# Reading a nanobody interface, mutation by mutation

The starting design is a 114-residue nanobody (VHH), modelled against the antitoxin component of a Weissella toxin-antitoxin system, possibly a single domain of it.

Target: MENNNKDIRYLKAMLQFVDEIQEIASRQPLVDILDKPDVELSAIMMKLTQIGELVGRLSFNTIENYPDVPWIQIKGLRNTIVHEYEKVDREQLKDVITTDLDSLKDMLNDVVRNELRRTRNEF

Starting nanobody: QVQLVESGGGLVQAEGSLRLSCLVSGDDFKTSVLGWYRQAPGKQREFVARILTSIFKDYADSVRGRFTISKDNSKKTLYLQMGSLQPEDTAVYYCRLGRRGDYWGQGTQVTVSS

Predicted structure:
Amino acid sequence: MENNNKDIRYLKAMLQFVDEIQEIASRQPLVDILDKPDVELSAIMMKLTQIGELVGRLSFNTIENYPDVPWIQIKGLRNTIVHEYEKVDREQLKDVITTDLDSLKDMLNDVVRNELRRTRNEF
Amino acid sequence: QVQLVESGGGLVQAEGSLRLSCLVSGDDFKTSVLGWYRQAPGKQREFVARILTSIFKDYADSVRGRFTISKDNSKKTLYLQMGSLQPEDTAVYYCRLGRRGDYWGQGTQVTVSS
């Protein structure tokens, strides 16, 4: 049954963006990315934006089934890092890349696992 | 096994401040969603604040701007800094750890006098 397939695809795309951010950050010291903003920083910021856009595409049922996931904060993730009057909050971005994405990835993997189980139960 | 122990409750005058602590033992503190809930007499338990990380946190509208949730991963301790306290903040405050389980502390009483 395909009711949840879009949500599962969106969740997996979010996970892939997290992996891509972590890969970019692994290629060089994080300080180099932050001190000399270039293609790498722009790519990270774009991928954070895409993660937030994907939350907006999730069905209401998926959002309501996982109330412990901080969906609103994930959706606004890029804006949280970029203040209205500043380009990039370097300390917040550093925390996101080194710590927060691992927590988000672990939580989203649990959601995907449960949704795959739920899809099987609809048959 | 996860155990949560709240502390820091007490009696405080209106407009005062109080800091609650919740010591967590057991499961991985760092990757769990931690929160504060409260229950006044005769009312349902209500959400106050929750945190996964410094950027993944949320507050009930009634406390936004007055309360600050934070945590210390090295001490496995969750905090709630409560400022500008009002009598309607009077309640038993509960610490919660959620995601792979649903664990609650025993609660700590906060009483705000006018």

Numbering runs sequentially along each chain and follows no antibody scheme. Every structure and outcome here is a computer prediction, untested by experiment.

The nanobody sits against the target's helices and a neighboring loop. Its CDR2 lays L52, T53, I55 and F56 along the helices, with F56 among target P70, Q73, I74, L77 and L104. CDR1 touches the loop at target D68, while the CDR3 arginines pair with target D68, D106 and D110. Each variant is built on the current lead, initially this design, and compared with it.

## 1. T53N

Binder T53, in CDR2, packs against target D100 and hydrogen-bonds to it. Can asparagine fill that role?

Result: The variant underperforms in silico and is dropped. No reliable pose emerges. Asparagine can also donate hydrogen bonds, so threonine's compact, branched shape may be what matters.

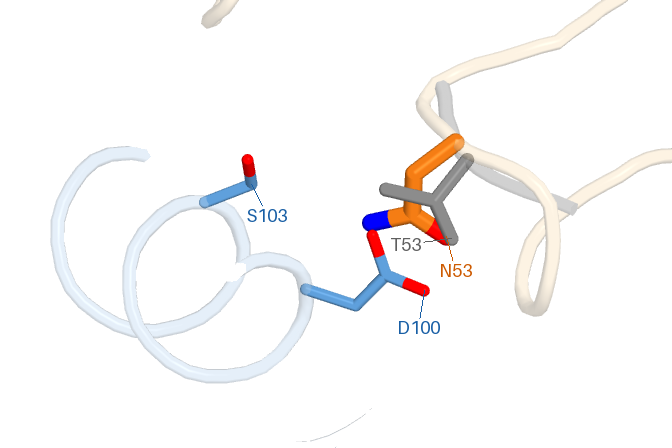
T53N near target D100 and S103, with the old side chain gray, the new one orange and target residues blue. Throughout, dashed lines are the polar contacts of just the one model drawn; the description keeps to bonds found in a majority of the models.

## 2. R99Y

In CDR3, binder R99 forms salt bridges with target D106 and D110 and rests on M107. What follows from trading its charge for a ring?

Result: Predicted affinity increases, and R99Y enters the current lead. Y99 packs against target D68, M107 and D110, hydrogen-bonding to D110 and, through its backbone, to D68. Binder I55 loses touch with target Q92. A broad ring probably covers the surface around M107 better than a flexible arginine.

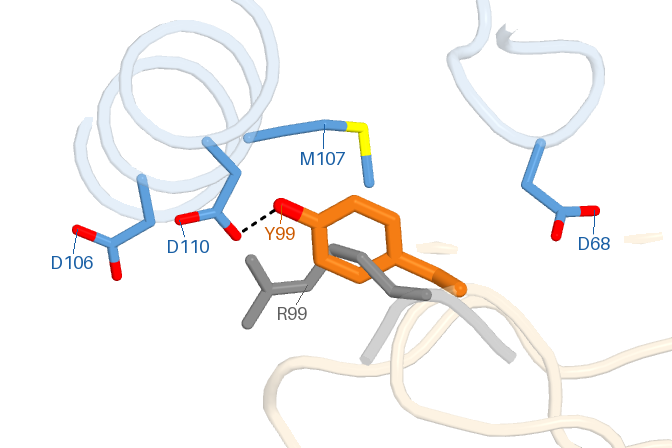
R99Y with target D68, D106, M107 and D110.

## 3. I55L

Binder I55, in CDR2, lies against target T80, V96 and D100. Is its isomer leucine interchangeable with it?

Result: The calculation strongly disfavors the swap, and I55 stays. The complex cannot be placed with confidence. Since size and hydrophobicity are preserved, the site may depend on isoleucine's branching close to the backbone.

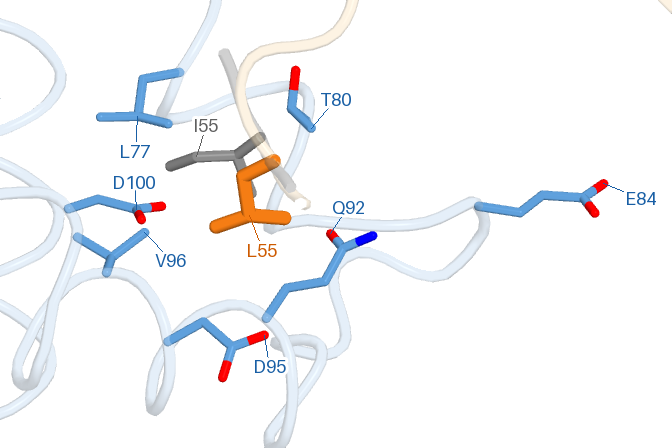
I55L with target T80, V96, D100 and their neighbors.

## 4. V33I

Binder V33, in CDR1, packs against target D68. What does an extra carbon do here?

Result: Predicted affinity decreases sharply, so the current lead keeps valine. With no dependable pose, the contacts offer no explanation, and the finding applies only to this sequence background.

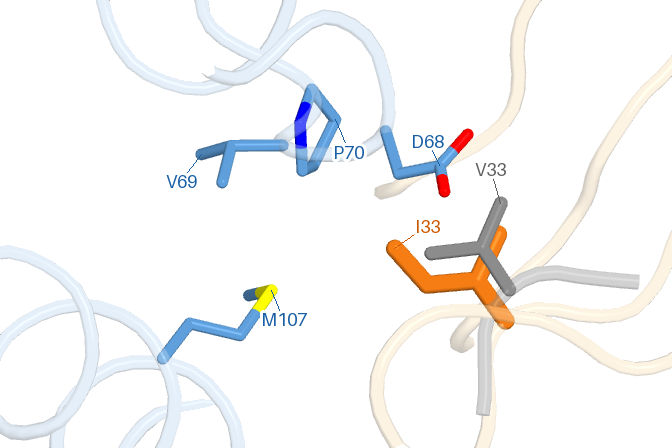
V33I with target D68, V69, P70 and M107.

## 5. L52Y

In CDR2, binder L52 rests on target S103 and M107. How does tyrosine compare?

Result: L52Y is expected to hurt badly and is discarded. The binding arrangement becomes uncertain. A rigid ring with a polar tip may fit poorly where a medium-sized aliphatic chain lay against the helix.

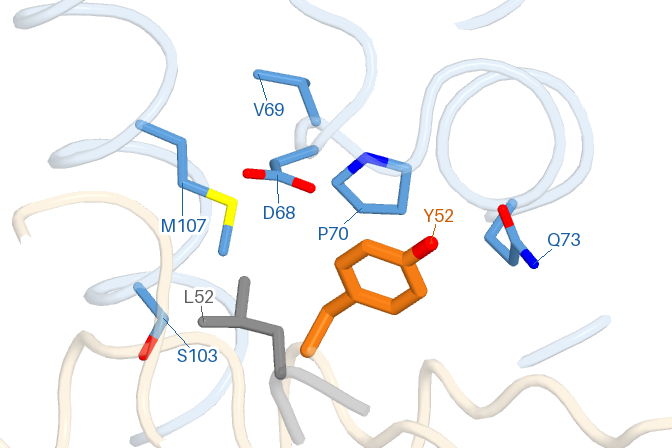
L52Y with target S103, M107 and nearby loop residues.

## 6. D58V

Binder D58, in CDR2, only grazes target Q73 in the current lead. What happens with a hydrophobic valine there?

Result: The variant underperforms by a wide margin in silico and is set aside. It yields no trustworthy pose. So light a contact cannot explain this, though aspartate might support the nanobody's own local structure.

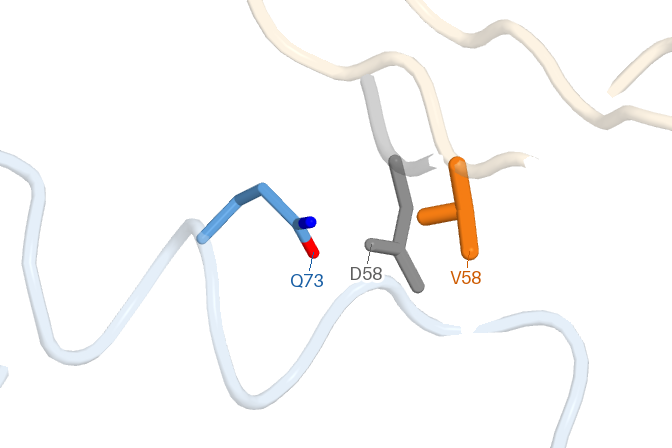
D58V beside target Q73.

## 7. R100N

Binder R100, in CDR3, makes a salt bridge with target D110. Can a shorter, neutral polar residue serve?

Result: Predicted affinity drops steeply, and arginine remains. The model finds no convincing placement. Asparagine lacks both the charge and the reach that likely suit this acidic stretch.

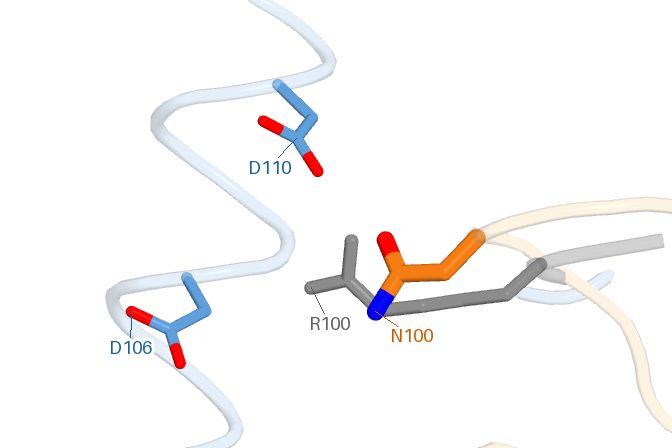
R100N with target D106 and D110.

## 8. Y99E

Binder Y99 packs against target D68, M107 and D110 and hydrogen-bonds to both aspartates. How does glutamate fare in its place?

Result: Y99E is heavily disfavored by the calculation and goes no further. Its pose is unresolved. Removing the ring and putting a negative charge among target aspartates probably costs packing and adds repulsion.

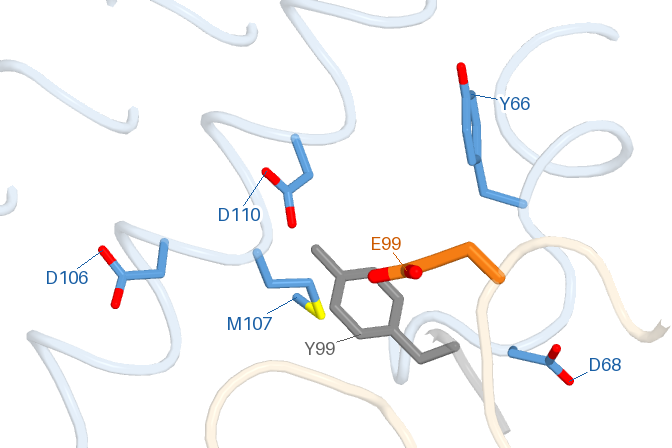
Y99E with target Y66, D68, D106, M107 and D110.

## 9. I55R

Binder I55 touches target D100 as well as T80 and V96. What does a positive charge bring to this site?

Result: A large decrease in predicted affinity rules out I55R. No credible pose supports a new salt bridge. Together with I55L, this suggests that isoleucine's particular shape matters more than a possible charge pair.

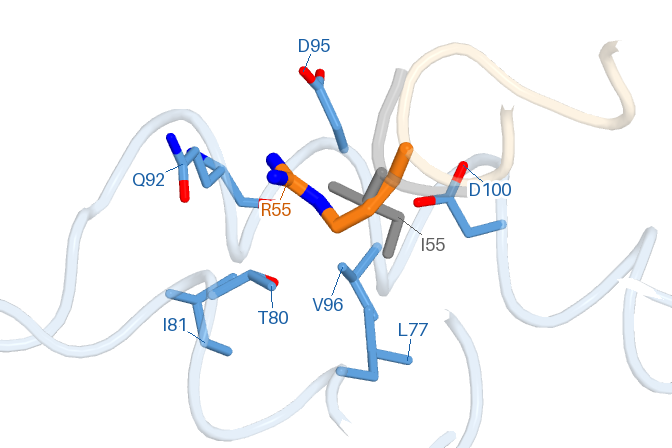
I55R with target T80, V96, D100 and surrounding residues.

## 10. K30Q

Binder K30, in CDR1, brushes target T99. Does replacing it with neutral glutamine matter?

Result: Predicted affinity is essentially unchanged, and the current lead stands. Q30 makes no lasting contact with the target, while binder F56 adds packing against target D100. Position 30 appears peripheral.

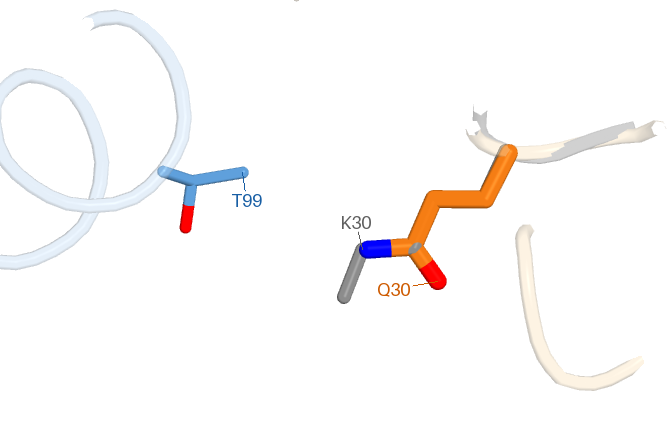
K30Q near target T99.

## 11. V33I + R50Q

Binder V33 packs against target D68, and binder R50, in CDR2, hydrogen-bonds to the backbone of target P67. What is the effect of changing both?

Result: The pair is expected to hurt severely, and neither mutation is kept. The docking is unreliable. V33I alone already does this in the same background, so the effect of R50Q cannot be separated out.

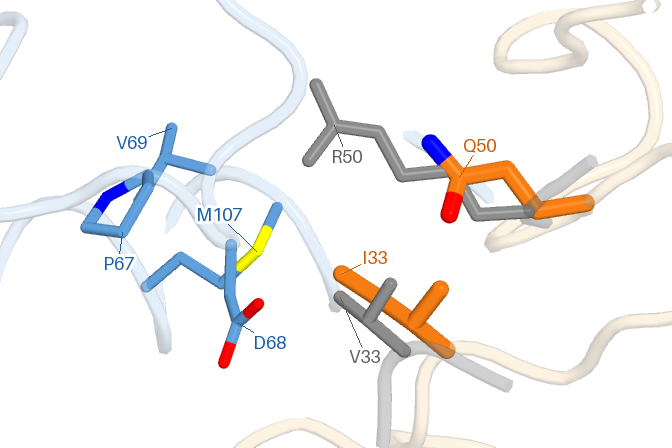
V33I + R50Q with target P67, D68, V69 and M107.

## 12. D58Q

Binder D58 makes only glancing contact with target Q73. How does glutamine, polar but uncharged, behave there?

Result: D58Q greatly underperforms in silico, leaving D58 in place. No well-defined complex forms in the model. Valine and glutamine both remove the negative charge, which may matter for reasons the target contacts do not reveal.

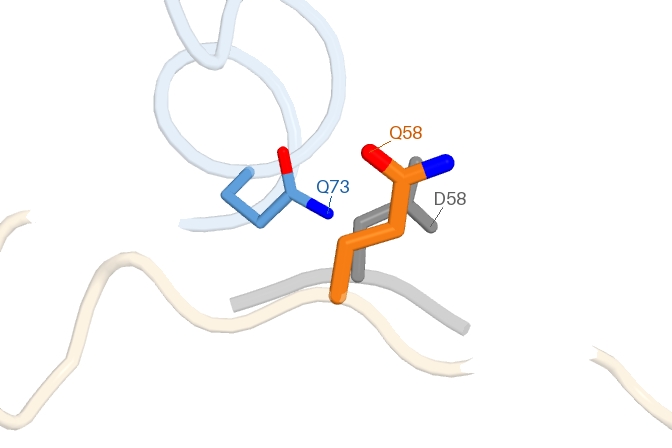
D58Q beside target Q73.

## 13. V33I + Y99F

Binder V33 and Y99 both pack against target D68, and Y99 also contacts M107 and hydrogen-bonds to D110. What comes of enlarging the valine while removing the tyrosine's hydroxyl?

Result: The calculation favors this variant, and both mutations join the current lead. I33 touches target D68 and M107. F99 gives up the hydrogen bond to D110, keeps the backbone bond to D68, and extends its packing to target V69 and V111.

Compared with V33I alone, the only difference is Y99F, so phenylalanine rescues the I33 background, perhaps by settling closer to those valines. Whether I33 adds anything is unknown, since Y99F is not tested alone.

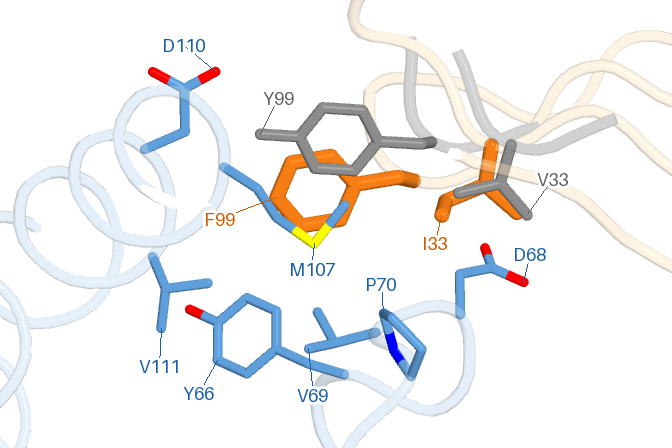
V33I + Y99F with target D68, V69, M107, D110, V111 and neighbors.

## 14. L52S

Binder L52 lies on target S103 and M107. What if a small, polar serine takes over?

Result: Predicted affinity decreases markedly, and leucine is retained. The pose is left in doubt. Serine probably leaves M107 poorly covered, and with tyrosine also disfavored, a medium-sized hydrophobe seems the best match.

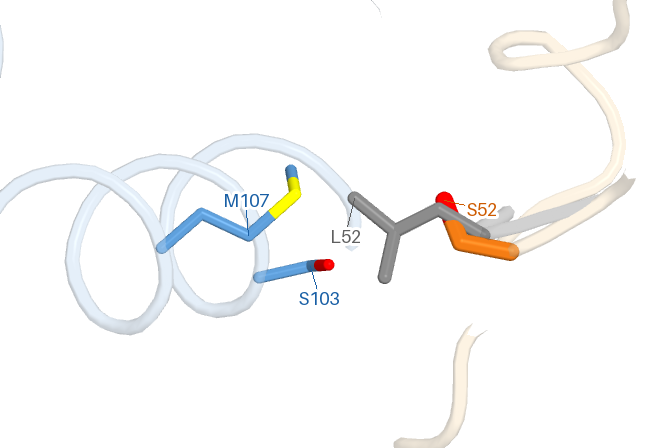
L52S with target S103 and M107.

## 15. R100Y

Binder R100 pairs its charge with target D110. How does tyrosine perform at this CDR3 position?

Result: The mutation is expected to hurt and is not adopted. Y100 packs against target D110 and hydrogen-bonds to it, but these contacts apparently do not make up for the salt bridge. Both neutral replacements point to a need for positive charge.

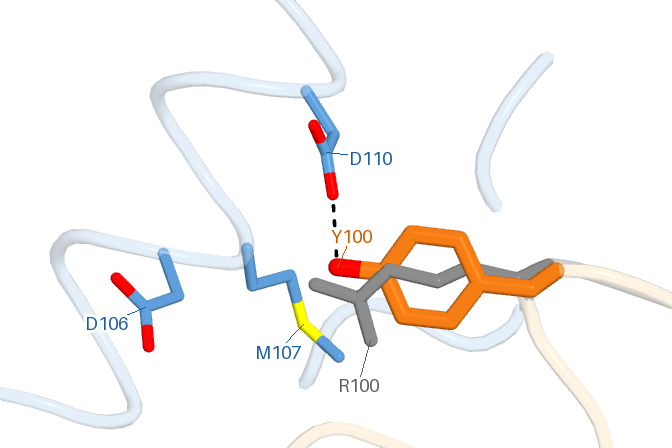
R100Y with target D106, M107 and D110.

## 16. L34V

Binder L34, in CDR1, has no persistent contact with the target. Does shortening it to valine make a difference?

Result: L34V outperforms the current lead in silico and is carried forward. V34 makes no stable target contact either, and binder I33 loses its packing on target M107. The contacts do not explain the gain, which might arise from packing within the nanobody.

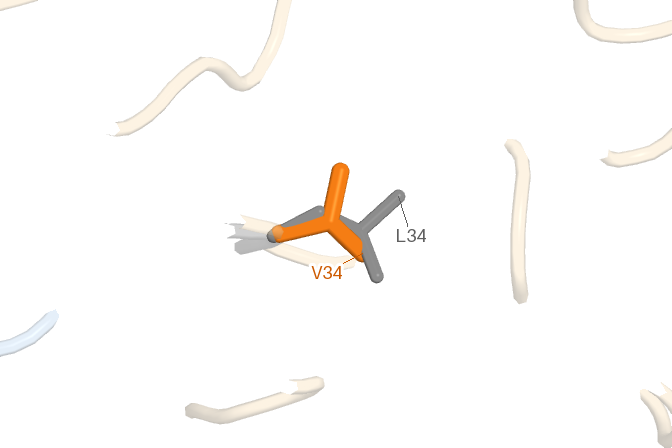
L34V, with no target residue close enough to draw.

## 17. F99L

Binder F99 packs against target D68, V69, M107, D110 and V111, and its backbone hydrogen-bonds to D68. Can leucine do the same work?

Result: The calculation disfavors F99L by a large margin, so F99 stays. L99 touches target Y66, M107, D110 and V111 but loses D68, backbone bond included, and V69.

Elsewhere, binder I33 gains target V69 and M107, binder Y37 hydrogen-bonds to target D68, and binder F56 loses target P70. This reshuffling suggests that a flat ring holds the interface together in a way hydrophobicity alone cannot.

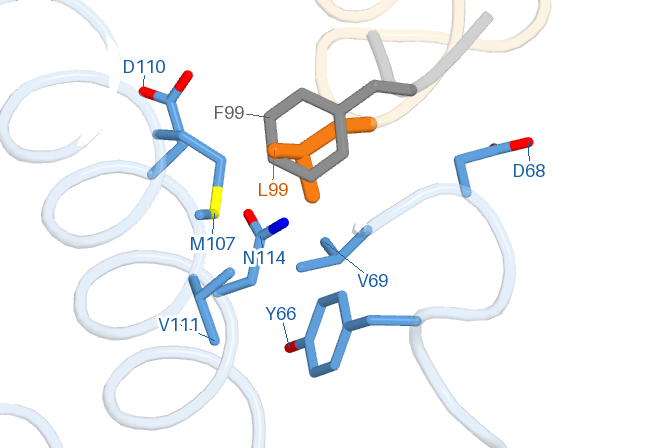
F99L with target Y66, D68, V69, M107, D110, V111 and N114.

## 18. T31N

Binder T31, in CDR1, lightly touches target D106 and M107. What does asparagine change?

Result: Predicted affinity increases, and T31N is kept. N31 hydrogen-bonds to target S103 and packs against D106, while binder R100 regains a salt bridge with target D106. The amide probably reaches a polar partner that threonine could not.

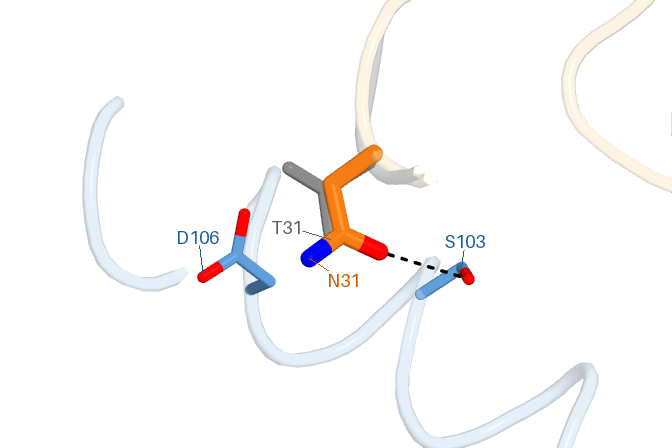
T31N with target S103 and D106.

## The resulting design

The best design overall carries T31N, V33I, L34V and R99F, the last reached by way of tyrosine. It far outperforms the starting nanobody in silico, and its interface is predicted with confidence.

Final nanobody: QVQLVESGGGLVQAEGSLRLSCLVSGDDFKNSIVGWYRQAPGKQREFVARILTSIFKDYADSVRGRFTISKDNSKKTLYLQMGSLQPEDTAVYYCRLGFRGDYWGQGTQVTVSS

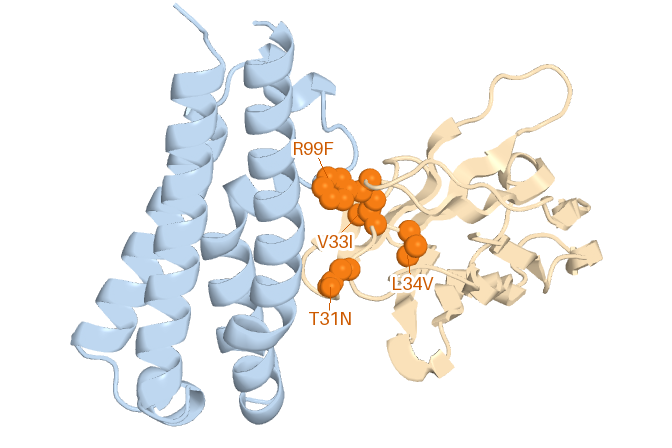
The whole final complex, with the target pale blue, the binder pale orange and side chains that differ from the start as orange spheres.

## What this target wants

The predictions favor closely fitted hydrophobic side chains in CDR2: leucine at binder position 52 against target S103 and M107, and isoleucine at 55 against target T80, V96 and D100. Binder F56 fills a largely nonpolar patch around target I74, L77 and L104, although no variant tests it. In CDR3, the calculations prefer an aromatic ring at binder position 99, spanning the target's D68 loop and M107 helix. Phenylalanine does best, in combination with I33.

Around this core, they favor arginine at binder position 100 facing target D106 and D110, asparagine at 31 reaching target S103, and threonine at 53 beside target D100. Binder R96 pairs with target D68, and binder R50 bonds to the backbone of target P67, but neither is tested alone. Binder D58 and V34 are preferred despite little or no target contact, while position 30 tolerates glutamine.

The predictions argue against reshaping binder positions 52 and 55, neutralizing 58 or 100, placing an acid or leucine at 99, and pairing I33 with Y99. Even mutations that look conservative can be costly in these models, so each needs judging alongside its neighbors.